# Substitutions in a nanobody against a Robbsia andropogonis antidote protein

Target, an addiction module antidote protein: MKLEGLTKFDAADYLDSEEAVAAYLTEAVQEDDADSFILALGTVARSRGMGQLARDAGLGRENLYNALAPGKQPRYETIRKLVSALGLRLSVEVAPKVEAHG

Starting nanobody (VHH): QVQLQESGGGLVQPGGSLRLSCAASGFTFSDYSMRWYRQAPGEEREFVAFINKGGDITNYADSVKGRFTISRDNGKNTLYLQMNSLKPEDTAVYFCVAHRFLESASWGQGTQVTVSS

This is the structural model for those sequences.
Amino acid sequence: MKLEGLTKFDAADYLDSEEAVAAYLTEAVQEDDADSFILALGTVARSRGMGQLARDAGLGRENLYNALAPGKQPRYETIRKLVSALGLRLSVEVAPKVEAHG
Amino acid sequence: QVQLQESGGGLVQPGGSLRLSCAASGFTFSDYSMRWYRQAPGEEREFVAFINKGGDITNYADSVKGRFTISRDNGKNTLYLQMNSLKPEDTAVYFCVAHRFLESASWGQGTQVTVSS
Repeated sequence: MKLEGLTKFDAADYLDSEEAVAAYLTEAVQEDDADSFILALGTVARSRGMGQLARDAGLGRENLYNALAPGKQPRYETIRKLVSALGLRLSVEVAPKVEAHG
Repeated sequence: QVQLQESGGGLVQPGGSLRLSCAASGFTFSDYSMRWYRQAPGEEREFVAFINKGGDITNYADSVKGRFTISRDNGKNTLYLQMNSLKPEDTAVYFCVAHRFLESASWGQGTQVTVSS
């Protein structure tokens, strides 16, 4: 199953608000690989419309397509702009501590 | 295959409380993030609440924040929604939704919540 297997229709029904998008991206960031968040961001971008999101983020449409292409590693600045354009912000929290097992 | 069964819906007066449950089977519950959605008559489904697979991260729609609490018990394969200070606007069918990244979301059949005098 390709990572683009989620259809635009499924994404639209599921990603219906800023809070739903936040939940989806939060879920993706918790996967144990570097690509999941970028792929999730790409799914959100296609659901919202690449052209509109690029304008809201202050990015060229071609730059957005390239940054979110499979296998790409966009700069944090690009990610920050996209997240902000979606009406969201990034934050960090102290991770739950792993209790010692004696 | 994913199986989700909601329960706990009913008729309640404004200001009242209900606790919804969602029993899950047919999959490894602790690998899935869980959500509640709702659908009022004549409206589209809307997001209500999210909880990650570990249970330590949640978020909520603004309309329910502070009144609803999502929780899960991975030992009992059960998702919960505690609904307090209910309003007529909360009247809807509430759906349990399971999702694992890169899969399609799986939806329960829903349970009716009616808030009316």

The site is mostly helical, combining the target's aromatic Tyr14 and Tyr24, small Ala23 and Ala28, and acidic Glu19 and Glu27. The binder meets it with all three CDR loops and part of its framework. Numbering is sequential along each chain and follows no antibody scheme.

All structures and binding effects here are computed predictions, not laboratory measurements. Each round alters the parent, the best design so far, and its substitutions are carried forward only if the variant comes out ahead.

## Round 1: N59R/S104A

What happens with arginine in CDR2 and alanine in CDR3?

Result: The variant comes out ahead in the prediction and becomes the parent. Binder Asn59 hydrogen-bonds to the backbone of target Glu19, whereas Arg59 forms a salt bridge with it and lies against target Ala22 and Ala23. Binder position 104 only grazes the target either way, so arginine seems the likelier contributor.

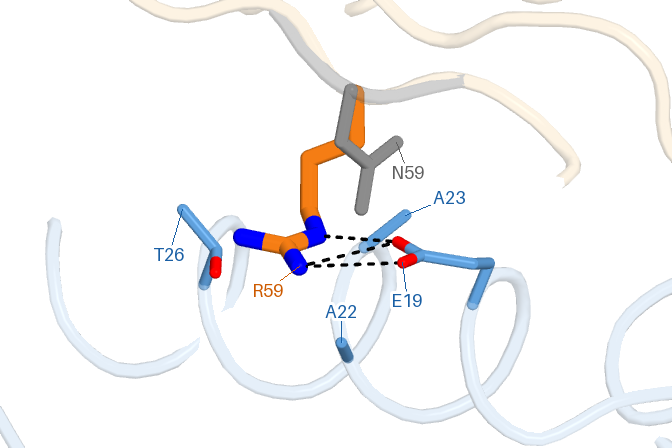
N59R, old side chain gray and new orange, with target Glu19, Ala22, Ala23 and Thr26 in blue. Only one of the repeated predictions is pictured each time, with dashes for its possible hydrogen bonds; the text counts only contacts that most of the models share.

## Round 2: R35V/R100D/F101I

What if CDR1 and CDR3 each lose an arginine, and a CDR3 ring becomes isoleucine?

Result: This is predicted to be very harmful. No reliable pose emerges, so new contacts are unknown. Valine cannot keep binder Arg35's salt bridge to target Glu27, and binder Asp100 may repel that same glutamate.

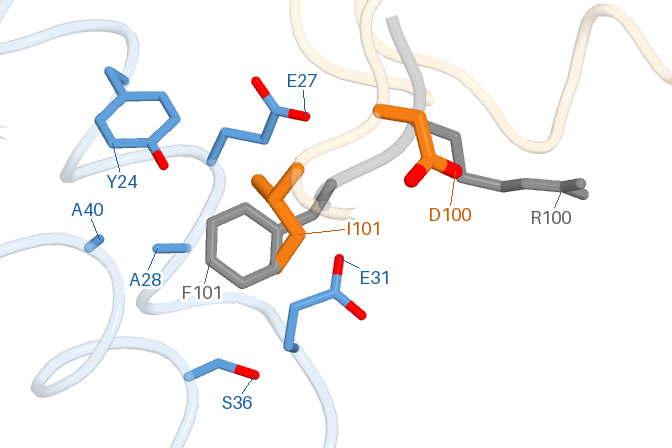
F101I/R100D overlaid on the parent's pose, near target Tyr24, Glu27 and Glu31.

## Round 3: F101I/L102N/A105F

How does CDR3 respond to relocating its phenylalanine and gaining an asparagine?

Result: The design comes out far ahead in the prediction and is the new parent. Binder Ala105 touches only target Tyr14; Phe105 also reaches target Ala11 and makes a backbone hydrogen bond with target Phe9. Binder Arg45 and Trp107 join in around Tyr14. Meanwhile, binder Ile101 covers less than Phe101 and position 102 stays peripheral, suggesting that the gain comes from burying the tyrosine patch.

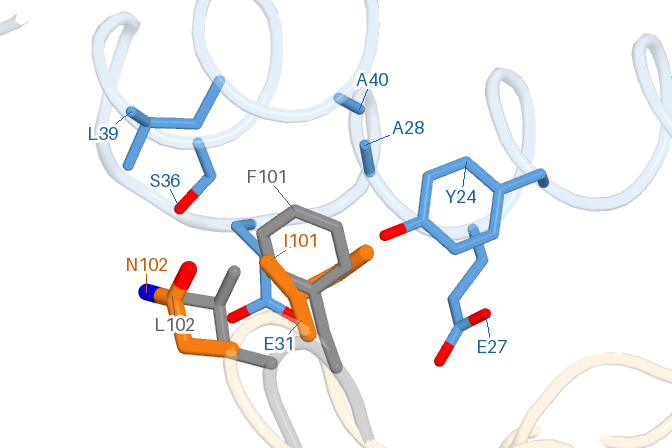
F101I/L102N with target Glu27, Ala28, Ser36 and Leu39.

## Round 4: D56Y/I57V/I101L

What follows from a CDR2 tyrosine and two conservative isoleucine replacements?

Result: The variant falls far behind in the prediction, with no dependable pose. In the parent, binder Ile57 rests on target Thr26, binder Ile101 meets target Ala28 and its neighbours, and binder Asp56 hardly participates. These contacts do not explain so large a drop.

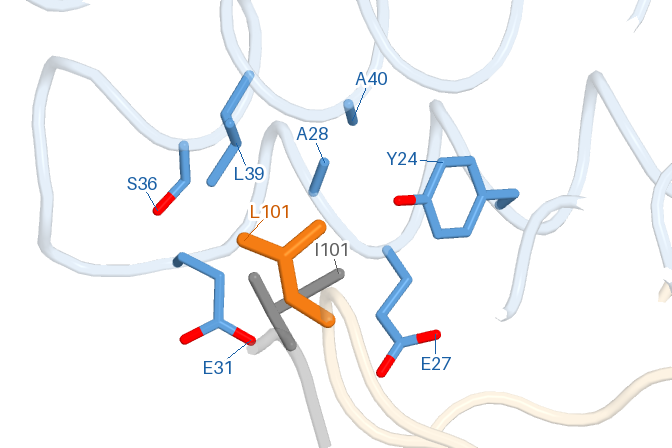
I101L with target Glu27, Ala28, Glu31 and Ser36.

## Round 5: F50Y/R59M/F105L

What if CDR2 gains a hydroxyl and loses a charge while CDR3 loses a ring?

Result: The set is predicted to be strongly harmful. Its placement is uncertain, but methionine cannot reproduce binder Arg59's salt bridge, and binder Tyr50 may crowd target Ala23 and Glu27, where Phe50 sits.

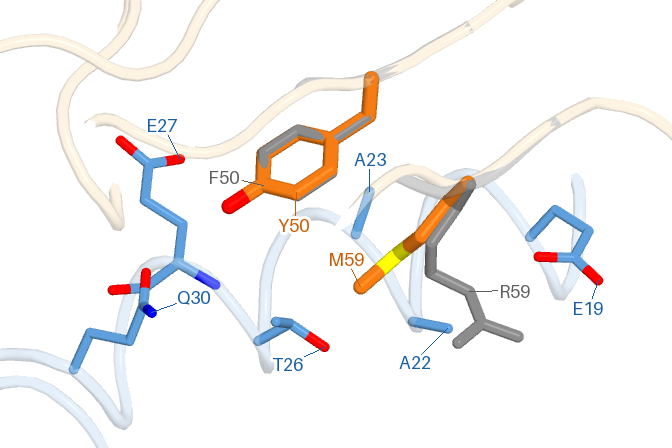
R59M/F50Y overlaid on the parent's pose, near target Glu19, Ala23 and Glu27.

## Round 6: I101D/A104I/F105S

How does redistributing CDR3's polar and nonpolar side chains play out?

Result: It leaves the design far behind in the prediction, without a credible pose. Binder Asp101 would face the target's acidic Glu27 and Glu31, and Ser105 is probably too small to cover target Tyr14. The effect of binder Ile104 is unclear.

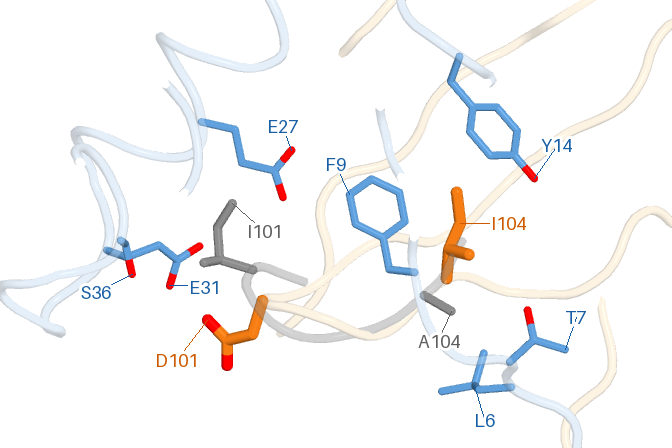
I101D/A104I with target Phe9, Glu27 and Glu31.

## Round 7: R35F/I101T

What do an aromatic in CDR1 and threonine in CDR3 do?

Result: They are predicted to be harmful together. Binder Phe35 only brushes target Glu27, which loses both its salt bridge and its hydrogen bond from binder Ser33. Of isoleucine's contacts, the smaller Thr101 keeps only target Ser36. Either loss could matter.

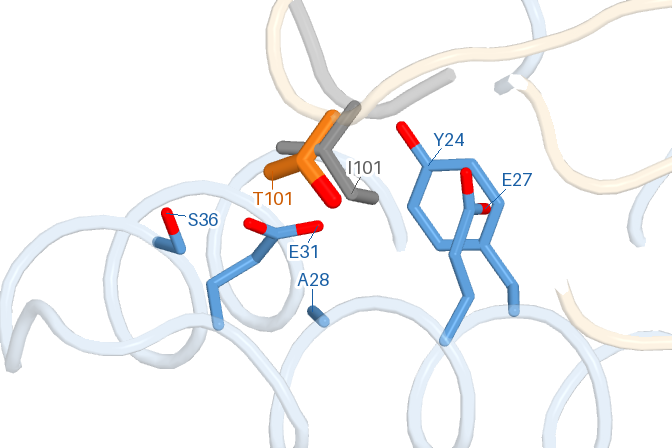
I101T with target Glu27, Ala28 and Ser36.

## Round 8: I57T/R59H/A104D

What if CDR2 takes threonine and histidine, and CDR3 an aspartate?

Result: The trio is predicted to be helpful, giving a new parent. Binder Thr57 trades packing on target Thr26 for a hydrogen bond to target Gln30. Binder His59 gives up the salt bridge but hydrogen-bonds to Thr26. Binder Asp104 settles against target Lys8 and Phe9, despite the like charge of target Asp10. The new contacts apparently outweigh the costs.

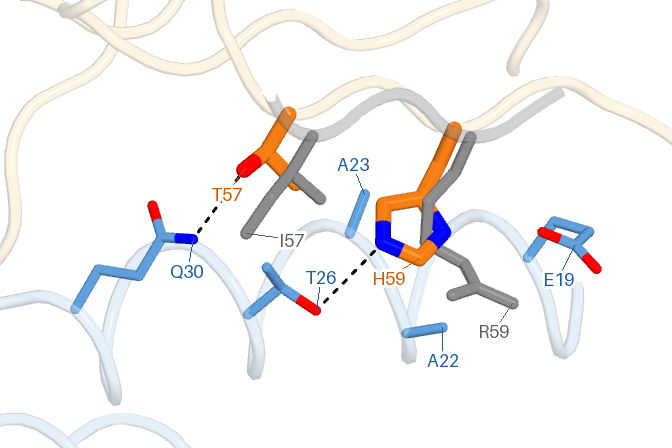
R59H/I57T with target Glu19, Thr26 and Gln30.

## Round 9: F29I/H59N/I101F

What happens when two starting residues return alongside a CDR1 isoleucine?

Result: The variant comes out far behind in the prediction. Binder Asn59 loses histidine's hydrogen bond and its packing on target Ala22 and Ala23, a plausible cause. Binder Phe101 regains its broad contacts, while position 29 stays off the interface, where it could affect loop shape.

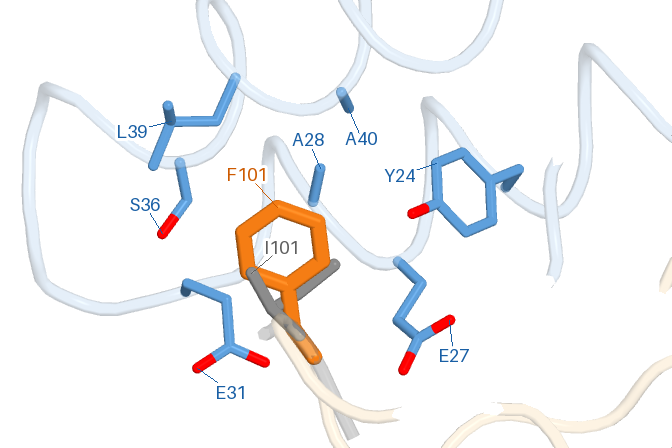
I101F with target Tyr24, Glu31 and Ala40.

## Round 10: S33L/D104Y

How do bulkier side chains in CDR1 and CDR3 fare?

Result: The pair is predicted to be very harmful, and no trustworthy pose is found. Leucine lacks the hydroxyl that binder Ser33 offers target Glu27, and tyrosine may fit poorly in aspartate's place beside target Lys8 and Phe9.

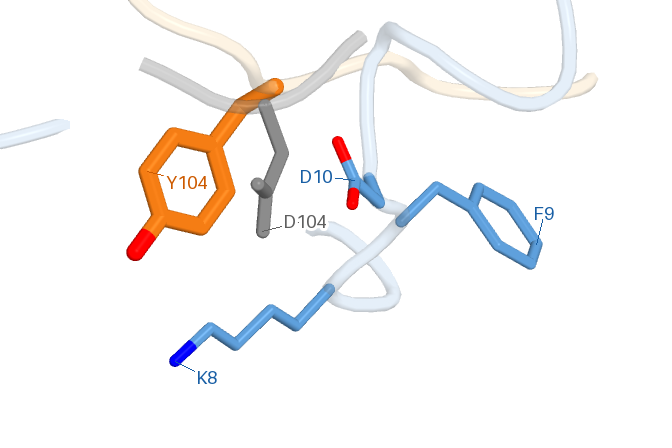
D104Y with target Lys8, Phe9 and Asp10.

## Round 11: R35Y/F105I

What if CDR1 gains a ring and CDR3 loses one?

Result: The prediction puts this design far behind. Binder Tyr35 replaces the salt bridge to target Glu27 with a hydrogen bond, and binder Ser33 loses its own bond there. Binder Ile105 keeps target Ala11 but loses target Phe9, Tyr14 and Tyr24. Extra packing elsewhere apparently cannot compensate.

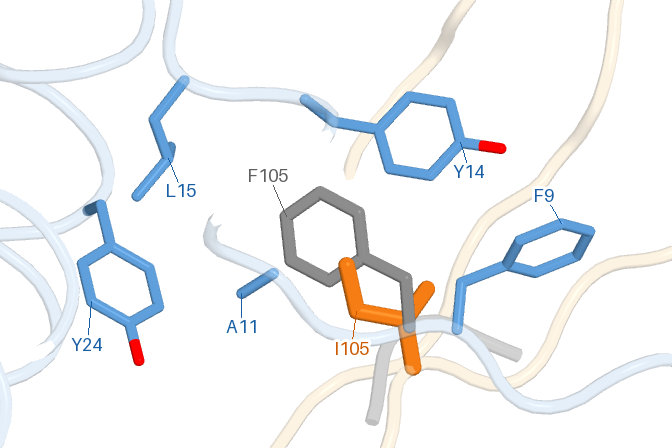
F105I with target Phe9, Ala11, Tyr14 and Tyr24.

## Round 12: F105L/S106Y

What comes of leucine and tyrosine side by side in CDR3?

Result: The pair is predicted to be harmless, about level with the parent, which stays. Binder Leu105 retains the backbone bond to target Phe9 and contact with target Ala11 and Tyr14, though not Tyr24. Binder Tyr106 lies against target Leu3, Leu6 and Lys8, a region serine only skims, perhaps offsetting that loss.

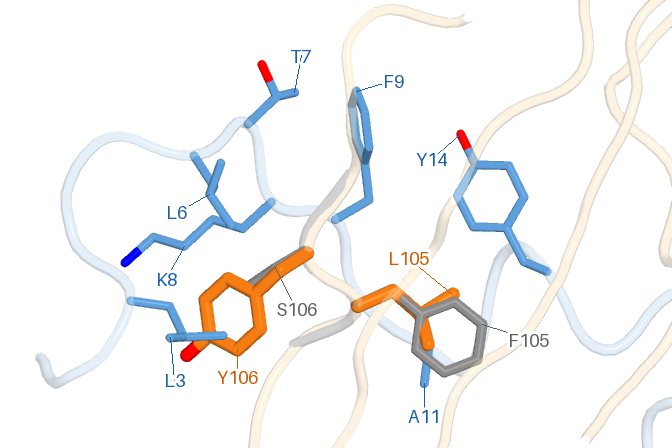
F105L/S106Y with target Leu3, Leu6, Lys8 and Tyr14.

## Round 13: K53N/A98W/F105H

What if CDR2 loses a lysine while CDR3 takes tryptophan and histidine?

Result: The variant lands far behind in the prediction and cannot be placed reliably. Asparagine cannot keep binder Lys53's salt bridge to target Glu31, and binder His105 may be too polar for its patch. Binder Ala98 makes no lasting target contact, but tryptophan there might distort the loop.

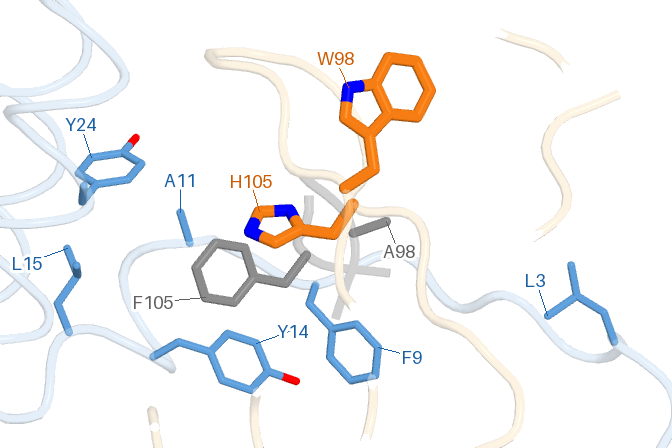
F105H/A98W with target Phe9, Tyr14 and Tyr24.

## Round 14: Y32R/F50I/D104P

How does one substitution in each CDR affect the design?

Result: The combination is predicted to be highly harmful, leaving the pose unresolved. Isoleucine may not match binder Phe50's fit against target Ala23 and Glu27, and proline could strain CDR3 beside its backbone bond. Binder Tyr32 has no persistent target contact to lose.

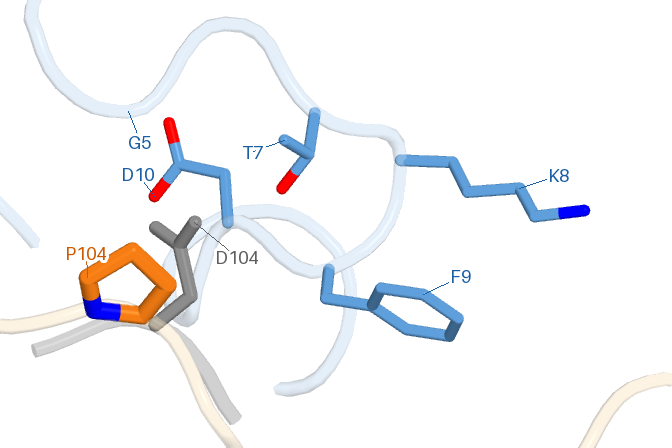
D104P with target Lys8, Phe9 and Asp10.

## Round 15: S33G/I101L/D104Y

What does glycine in CDR1 do alongside leucine and tyrosine in CDR3?

Result: This design comes out far behind in the prediction. Binder Gly33 still bonds to target Glu27, now through its backbone, but binder Leu101 disengages and Tyr104 keeps only target Lys8. Binder Phe105 and Trp107 lose their backbone bonds to target Phe9 and Thr7, suggesting that CDR3 shifts.

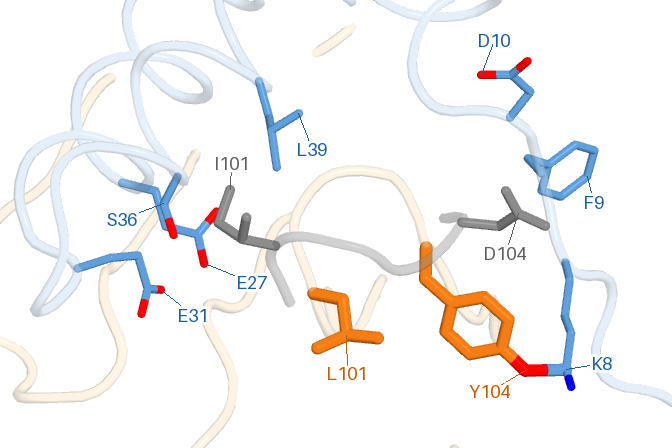
D104Y/I101L with target Lys8, Phe9, Glu27 and Ser36.

## Round 16: N52R/H99L/I101F

What if arginine enters CDR2 while CDR3 takes leucine and phenylalanine?

Result: These substitutions are predicted to be very harmful, and no convincing pose remains. Leucine cannot replace binder His99's hydrogen bond to target Glu27, while arginine may be too long to preserve binder Asn52's bond to target Gln30.

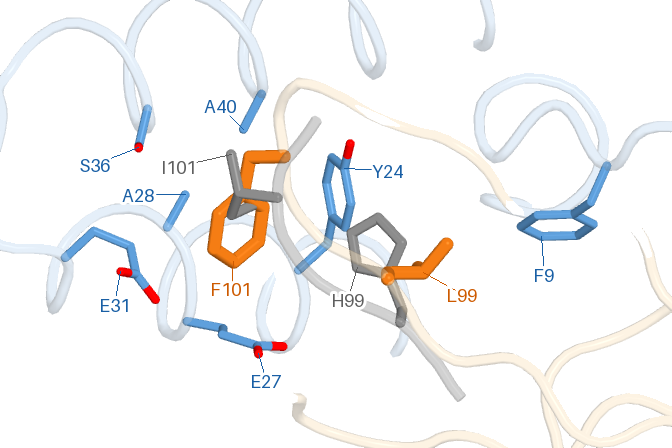
I101F/H99L with target Tyr24, Glu27 and Ala28.

## Round 17: F50I/D104S

How do smaller side chains in CDR2 and CDR3 fare?

Result: The variant trails far behind in the prediction, its pose uncertain. Serine may lose binder Asp104's contacts with target Lys8 and Phe9, but the starting design accommodates it. Removing binder Phe50's ring from the target helix is therefore the likelier cause.

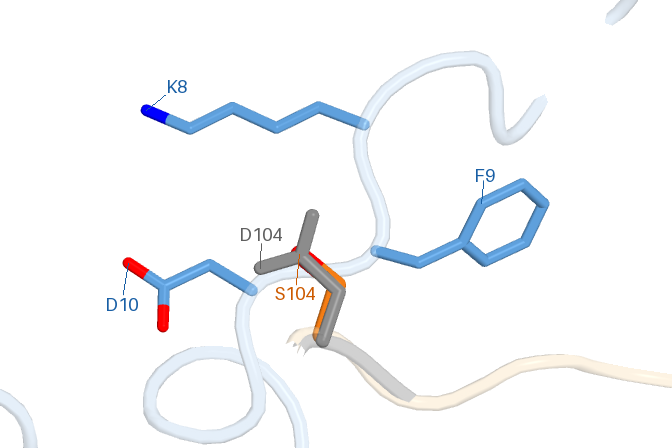
D104S with target Lys8, Phe9 and Asp10.

## What this target wants from a binder

The best design, from round 8: QVQLQESGGGLVQPGGSLRLSCAASGFTFSDYSMRWYRQAPGEEREFVAFINKGGDTTHYADSVKGRFTISRDNGKNTLYLQMNSLKPEDTAVYFCVAHRINEDFSWGQGTQVTVSS

It carries I57T/N59H/F101I/L102N/S104D/A105F and comes out far ahead of the start in the prediction, with a confidently modelled interface.

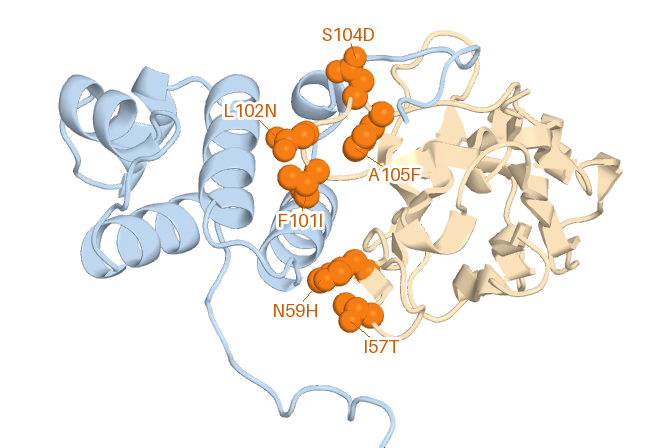
The whole final complex, target pale blue and binder pale orange, with side chains that differ from the start as orange spheres.

Because substitutions come in groups, individual preferences are inferences. The predictions favor surrounding target Glu27 with a positive charge and hydrogen-bond donors: binder Arg35, Ser33 and His99. Along that helix, they favor aromatic packing from binder Phe47 and Phe50, nonpolar Ile101, and polar Asn52, Thr57 and His59 facing target Gln30 and Thr26.

At target Tyr14, they favor a sizeable hydrophobic residue at binder position 105, either phenylalanine or leucine accompanied by Tyr106, with the backbone bonds to target Phe9 and Thr7 intact.

They disfavor combinations that strip target Glu27 of its partners, replace binder Phe50, or make binder position 101 or 105 polar. Even the conservative I101L appears only in designs predicted to fall far behind.